A charged arginine stands amid a long, leucine-rich helical surface on the target, a mobilization protein from the Rhizobium/Agrobacterium group. A 70-residue minibinder lies along this surface with its first and third helices. All structures and binding effects here are model predictions, and experiments could show otherwise.

Target sequence: MGQRRERTIYLRVTTEEHAAIAQAAAQAKLTVVDFTRSVALSGAGAQPYYTDEDRLLLLCLREELRAEGCNLTRVLIALNRDGRFAEAPFKADLLKMQRVIAALCVELSARAKKITPQSRRD

Starting binder sequence: MSEKEYLIALVEFFKYLYAFLDALMKGEDAKEILEKALEALKIIIEITKGTPEGDFYRAVYEELEKFLKQ

Folding the sequences together gives this model.
Amino acid sequence: MGQRRERTIYLRVTTEEHAAIAQAAAQAKLTVVDFTRSVALSGAGAQPYYTDEDRLLLLCLREELRAEGCNLTRVLIALNRDGRFAEAPFKADLLKMQRVIAALCVELSARAKKITPQSRRD
Amino acid sequence: MSEKEYLIALVEFFKYLYAFLDALMKGEDAKEILEKALEALKIIIEITKGTPEGDFYRAVYEELEKFLKQ
Repeated sequence: MGQRRERTIYLRVTTEEHAAIAQAAAQAKLTVVDFTRSVALSGAGAQPYYTDEDRLLLLCLREELRAEGCNLTRVLIALNRDGRFAEAPFKADLLKMQRVIAALCVELSARAKKITPQSRRD
Repeated sequence: MSEKEYLIALVEFFKYLYAFLDALMKGEDAKEILEKALEALKIIIEITKGTPEGDFYRAVYEELEKFLKQ
């Protein structure tokens, strides 16, 4: 495990505030606690806040990474077992991997820019 | 460096990238996970040095490193 969560912040909210936070969390597909922590950390400059649309795109990219990781593992197993592997399928898979990685970098950069520029103004 | 070393580093890189995105979507601190992904990527960059693939991986490294500095 990386960092452990060892501190608690207690917040009292009205019924209306709770409903608004819960609705926003549901739209972001997060628990109330996860949503509140994410927004607070973004406001503190610790990490970017991600909208529903952002999350759906990141979900797609995550699953593409999983699929490519599995494909790479199969190639590694074949190399270990046989001393060789099929080059043409590997090259095709490598190109797909590079596209997924590039898409991830574009999305991360775009989201960082949405949050960062105004926080530095005084 | 061998094809095996390249494949191992690629598997490691994708493993940590997956974990990184998973942590980001949960609103968790993902910096340590990204650091591990970047360590695997350094190995990939060295293996592919002097090729167009290496240029691509260096560009990826620079973009991901910016995320650590936020």

Binder residues are identified by position, while labels such as R62 always denote target residues. Each mutant is built on the baseline, the best design so far.

The first mutant changes Y to E at position 6, L to D at 21, E to Y at 63 and Q to F at 70. Originally, position 6 grazes L94, 21 packs against L61, R62, L65 and L104, 63 meets C105, and 70 meets A112. The mutant is predicted to bind far less tightly. No reliable pose emerges. A carboxylate among leucines is a plausible cause, though any of the substitutions could contribute.

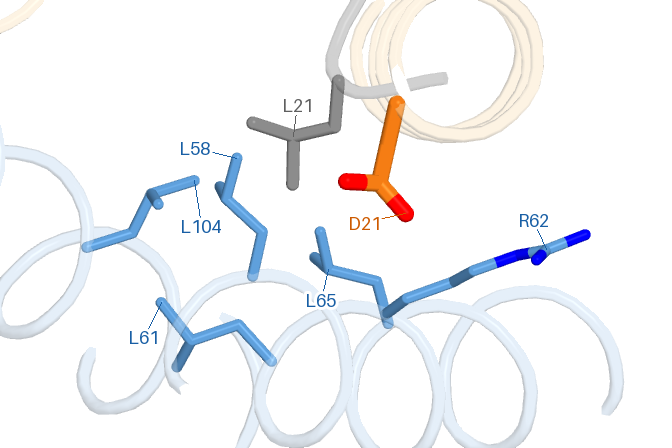
L to D at position 21 near L61, R62, L65 and L104, with the old side chain gray, the new one orange and target residues blue. These views use one predicted model apiece and draw its polar contacts as dashes; the text goes by what most predictions agree on, which may be fewer bonds.

The next substitution is V to I at position 11, where the first-helix valine contacts L72. Predicted affinity is unaltered. Isoleucine also reaches L76, but position 14 loses L72, which may offset the gain.

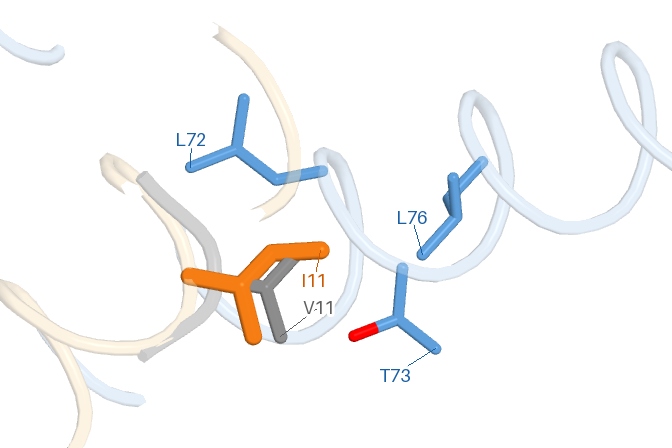
V to I at position 11, beside L72, T73 and L76.

Y to F at position 6 removes the hydroxyl from a ring that only brushes L94. This mutant is expected to bind about as well as the baseline. The ring now packs against F90 and L94, while contacts with L65 and P48 lapse elsewhere.

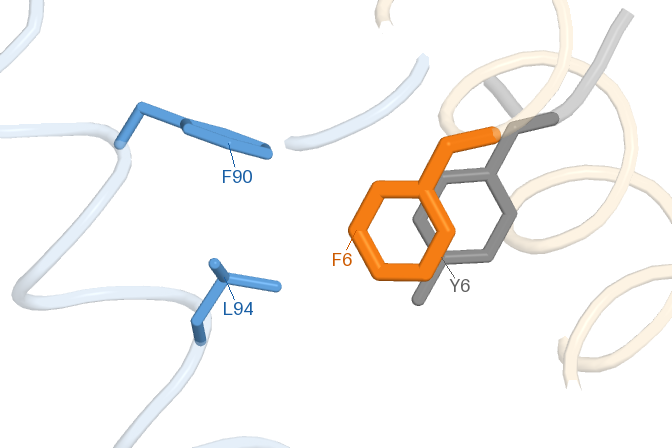
Y to F at position 6, beside F90 and L94.

Another mutant combines L to H at position 10, Y to V at 18, L to Y at 21 and E to Q at 63. The original residues contact L72 and M97 (10), R62 and R66 (18), the leucines around R62 (21), and C105 (63). The combination diminishes modelled affinity. Its placement is uncertain, but polar groups at two leucine positions may suit the nonpolar surface poorly.

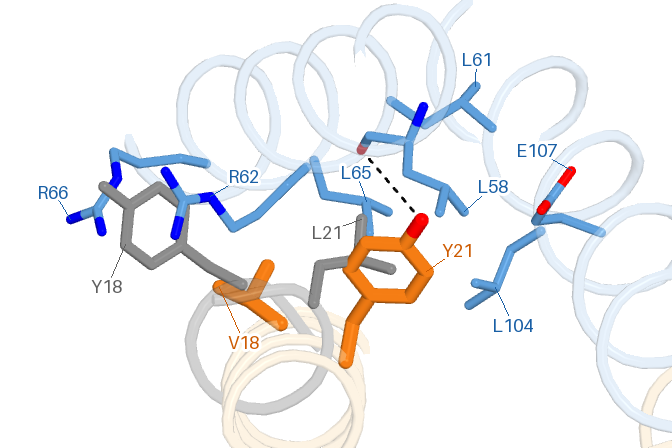
L to Y at position 21 and Y to V at 18, near R62, L65, R66 and L104.

Next come K to V at position 4, L to F at 24, V to S at 60 and E to I at 63. The lysine lies against L79 and hydrogen-bonds to N80, the leucine touches Y50, the valine covers I101 and C105, and the glutamate meets C105. The computed interaction is much poorer, with no dependable pose. Valine cannot make the side-chain bond to N80, and serine offers less nonpolar surface, but neither effect is isolated.

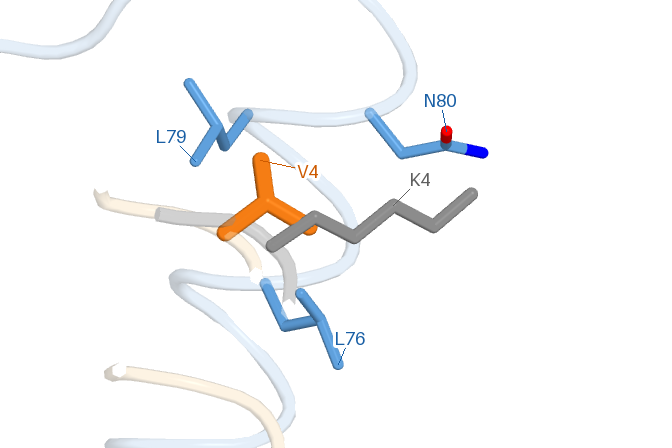
K to V at position 4, beside L76, L79 and N80.

A further mutant carries L to F at position 7, F to M at 14, F to A at 20 and L to Y at 64. Position 7 nestles among V75, L76, L79, F85 and F90, position 14 spans a patch including L65, L72, M97 and I101, and positions 20 and 64 touch L108 and C105, respectively. Together, these changes sharply reduce predicted binding. Without a credible pose, the contacts cannot identify the cause.

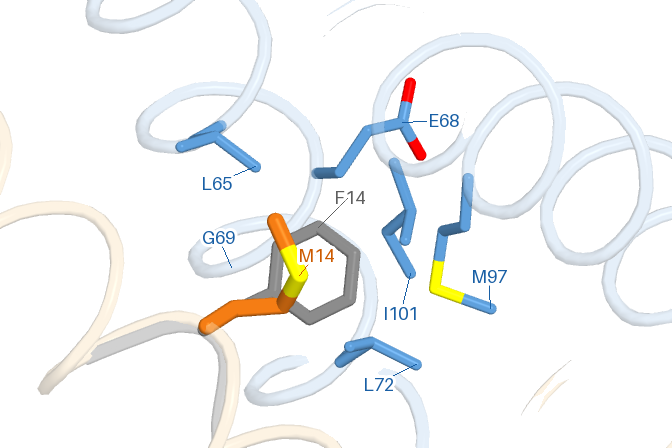
F to M at position 14, overlaid on the earlier pose near L65, L72, M97 and I101.

V to I at position 11 then returns with F to A at 14, L to Y at 24 and M to I at 25. Beforehand, 11 touches L72, 14 spans its broad patch, 24 touches Y50, and 25 contacts L58, L59 and R62, with a backbone hydrogen bond to R55. The mutant is predicted to bind more tightly and becomes the baseline. Position 11 adds T73 and L76, the alanine keeps only M97, the tyrosine reaches L108, and position 25 retains R55, L58 and L59. A smaller residue at 14 may let the helix settle differently, but no single substitution can take the credit.

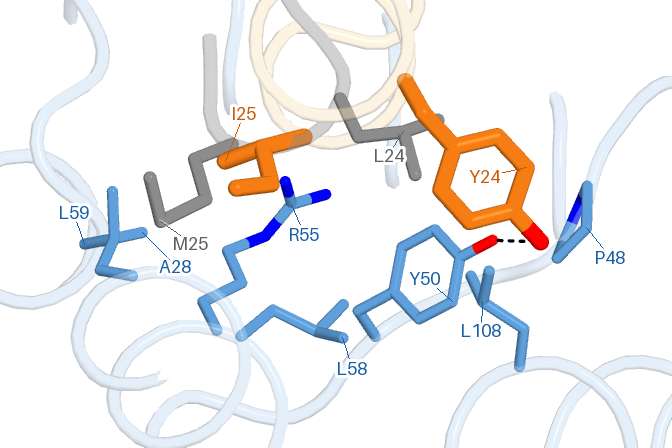
M to I at position 25 and L to Y at 24, near Y50, R55, L58, L59 and L108.

E to D at position 53 shortens a third-helix side chain that hardly reaches Q98. Predicted affinity improves, and this substitution is also carried forward. Aspartate hydrogen-bonds to Q98, perhaps because its shorter chain holds the carboxylate in place more readily. Position 25 also regains R62, while position 63 loses a hydrogen bond to S109.

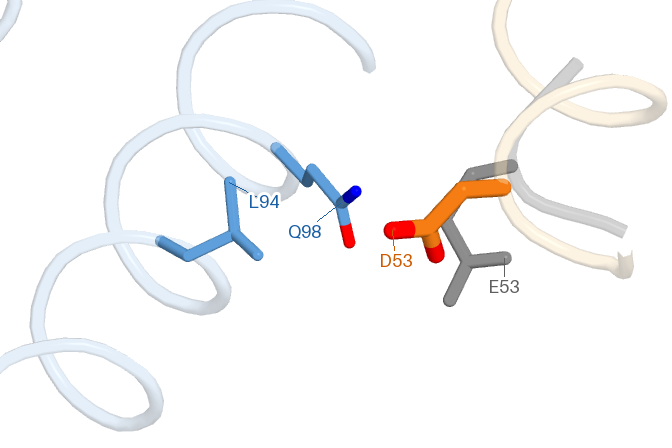
E to D at position 53, beside L94 and Q98.

The following mutant has K to R at position 4, A to N at 9, Y to F at 57 and E to K at 63. Position 4 contacts L76, L79 and N80, 9 has no stable partner, 57 hydrogen-bonds to Q98, and 63 lies against C105. The mutant is predicted to bind about the same, so the baseline stands. Arginine preserves the N80 bond, asparagine finds no steady contact, and lysine still meets C105, suggesting that charge matters little at 63. Positions 6 and 57 both lose hydrogen bonds to Q98 without evident net cost.

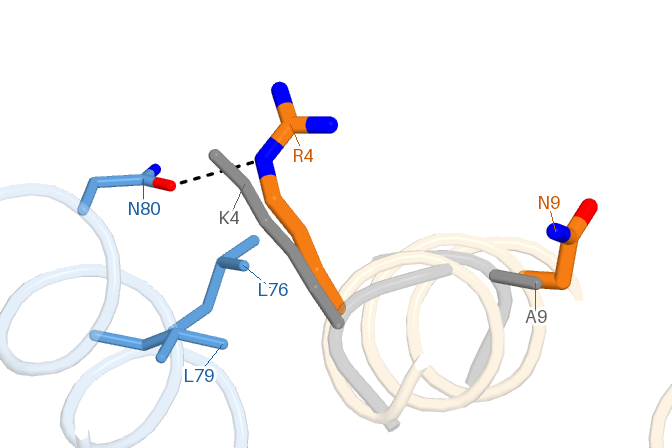
K to R at position 4 and A to N at 9, with L76, L79 and N80.

F to M at position 56 replaces a third-helix ring resting on Q98, I101 and A102. The change greatly diminishes computed affinity. Methionine keeps only Q98, and position 64 loses C105. The flexible chain probably cannot reproduce the ring's broad nonpolar coverage.

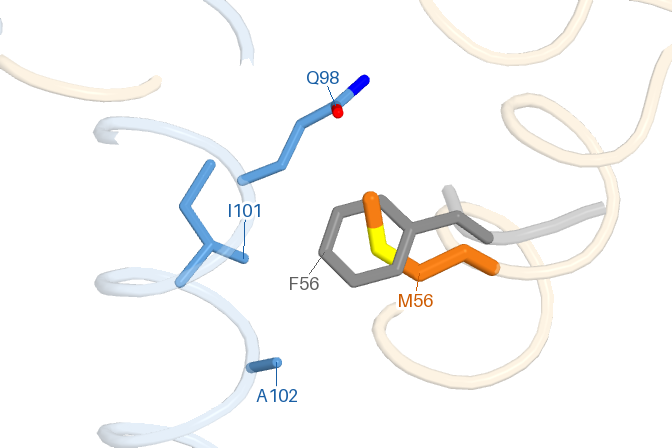
F to M at position 56, beside Q98, I101 and A102.

L to E at position 21 alters a residue that now packs against R62 and L104. The modelled interaction is far worse than the baseline's, and no convincing pose is found. Although R62 offers an opposite charge, the cost of burying a carboxylate among leucines likely dominates.

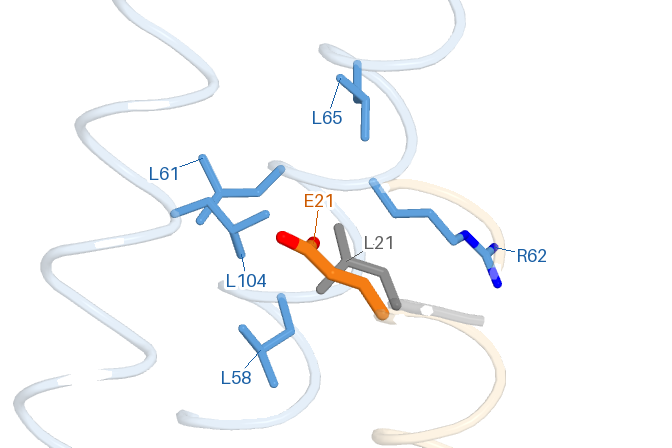
L to E at position 21, overlaid on the earlier pose near L58, R62, L65 and L104.

Another combination is L to Y at position 7, F to Y at 13, L to M at 17 and Y to A at 24. The baseline residues touch L72, V75, L76 and F90 (7), I101 (13), L65 and L104 (17), and L58 and L108 (24). Predicted binding falls steeply. Position 7 trades L72 for L79 and 13 keeps I101, but methionine only skims its neighbors and alanine has no steady partner. Looser packing may explain the loss.

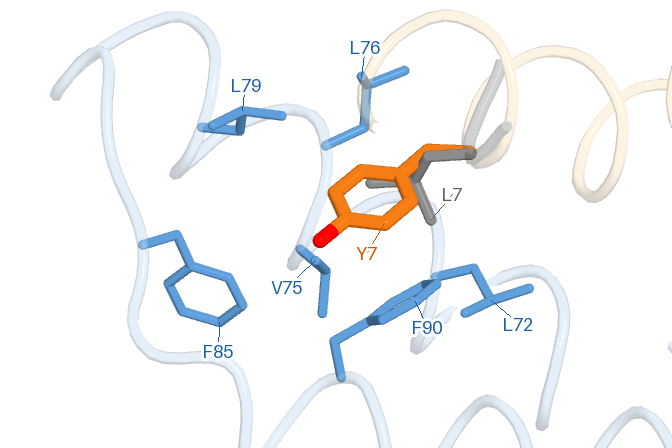
L to Y at position 7, among L72, V75, L76, L79, F85 and F90.

The next mutant makes L to V at position 7, L to F at 17, L to D at 21 and V to W at 60. The three leucines line the surface from F90 to R62, and the valine covers I101 and C105. The binder is expected to hold much less tightly. It adopts a different pose, with 7 on F85, 17 and 60 near A102 and V106, and 21 forming a salt bridge to R62. That bridge evidently fails to compensate for the displaced packing.

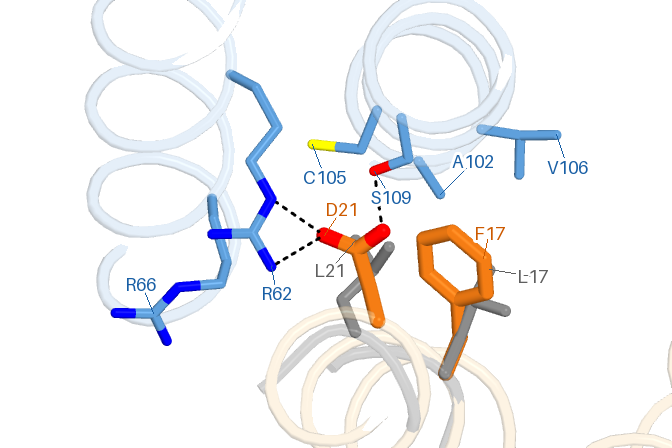
L to D at position 21 and L to F at 17, with the old binder overlaid on the new pose near R62, A102, C105, V106 and S109.

L to V at position 10 trims a side chain touching L72 and M97. Predicted affinity is unchanged. Valine contacts L94 instead, which may compensate. The bond from position 53 to Q98 also disappears, so that bond alone may not explain the aspartate's earlier benefit.

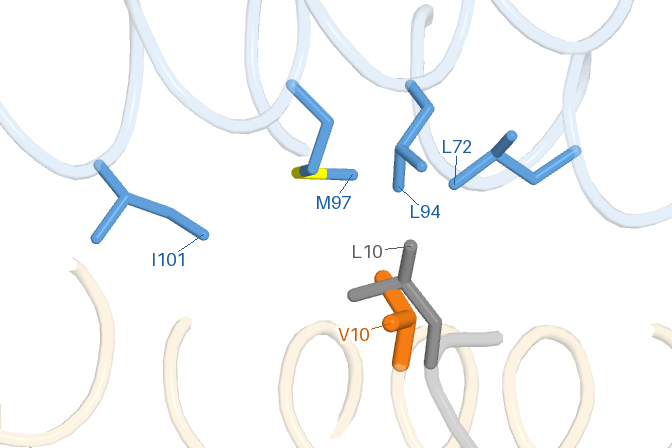
L to V at position 10, near L72, L94, M97 and I101.

A further set comprises L to A at position 7, Y to F at 24, I to V at 25 and V to I at 60. Previously, 7 fills the pocket by F90, 24 contacts L58 and L108, 25 contacts R55, L58, L59 and R62, and 60 covers I101 and C105. This mutant is predicted to bind worse than the baseline. Alanine merely grazes F90, position 24 exchanges L108 for P48, 25 loses L58 and R62, and 60 keeps its partners. The emptied pocket is one likely contributor.

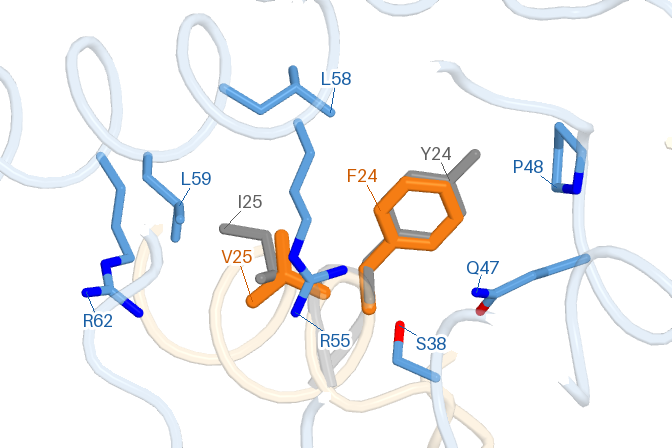
I to V at position 25 and Y to F at 24, with the old binder overlaid on the new pose near P48, R55, L58 and L59.

I to L at position 8 reshapes a residue whose only partner is L76. The swap leaves modelled affinity intact. Leucine, similar in size and chemistry, keeps that contact.

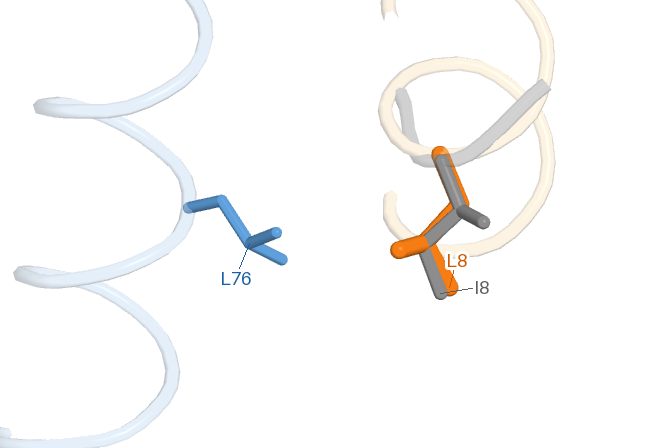
I to L at position 8, beside L76.

I to T at position 8 brings a smaller, polar residue to the same L76 contact. The computed interaction again roughly equals the baseline's. Threonine scarcely reaches L76, suggesting that this contact contributes little.

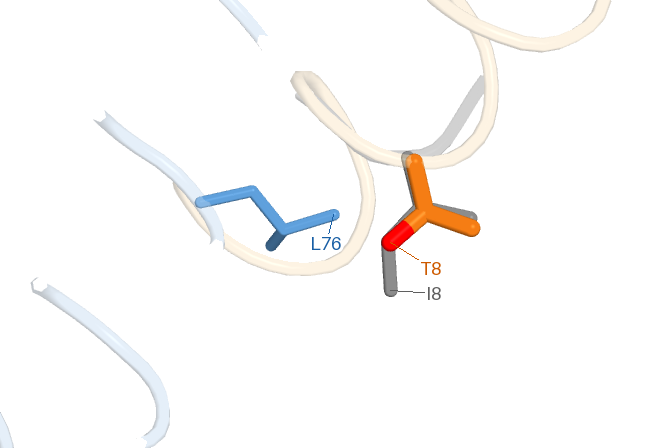
I to T at position 8, beside L76.

E to M at position 3 removes a charge next to F85. The predicted effect on binding is essentially nil. Methionine touches both F85 and F90, but extra packing at the helix tip apparently adds little.

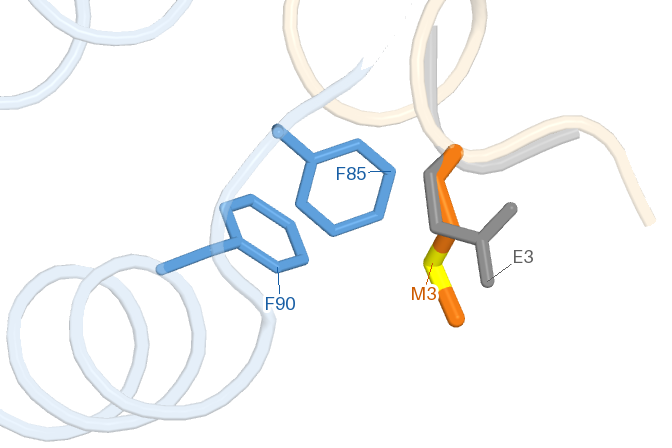
E to M at position 3, beside F85 and F90.

The best design carries V to I at position 11, F to A at 14, L to Y at 24, M to I at 25 and E to D at 53. It is predicted to bind far better than the starting binder, with a confidently modelled interface.

Final binder sequence: MSEKEYLIALIEFAKYLYAFLDAYIKGEDAKEILEKALEALKIIIEITKGTPDGDFYRAVYEELEKFLKQ

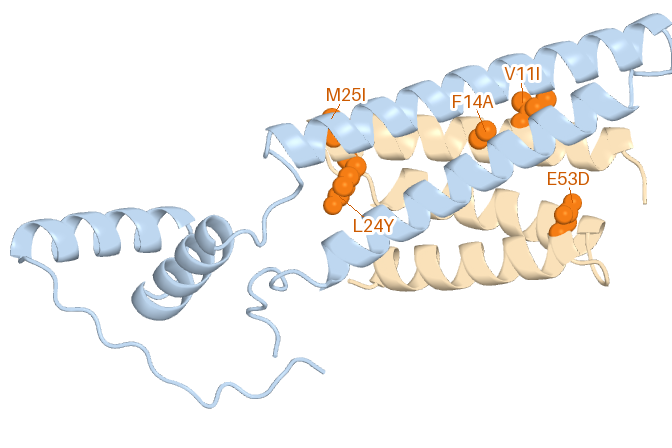
The final complex, with the target pale blue, the binder pale orange and side chains that differ from the start as orange spheres.

Overall, the predictions favor a continuous nonpolar face, with polar partners for N80, R62 and Q98 along its edges. The clearest preferences are phenylalanine at position 56, over I101 and A102, and leucine at 21, against R62 and L104. Aspartate is favored over glutamate at 53. Evidence from combined substitutions supports keeping leucine at 7 and 17 and valine at 60, together with isoleucine at 11 and 25, alanine at 14 and tyrosine at 24. Positions 3, 6, 8 and 10 tolerate the single changes tried. The predictions argue against an acidic residue at 21, a flexible replacement for the ring at 56 and, less certainly, shrinking or enlarging the leucine at 7.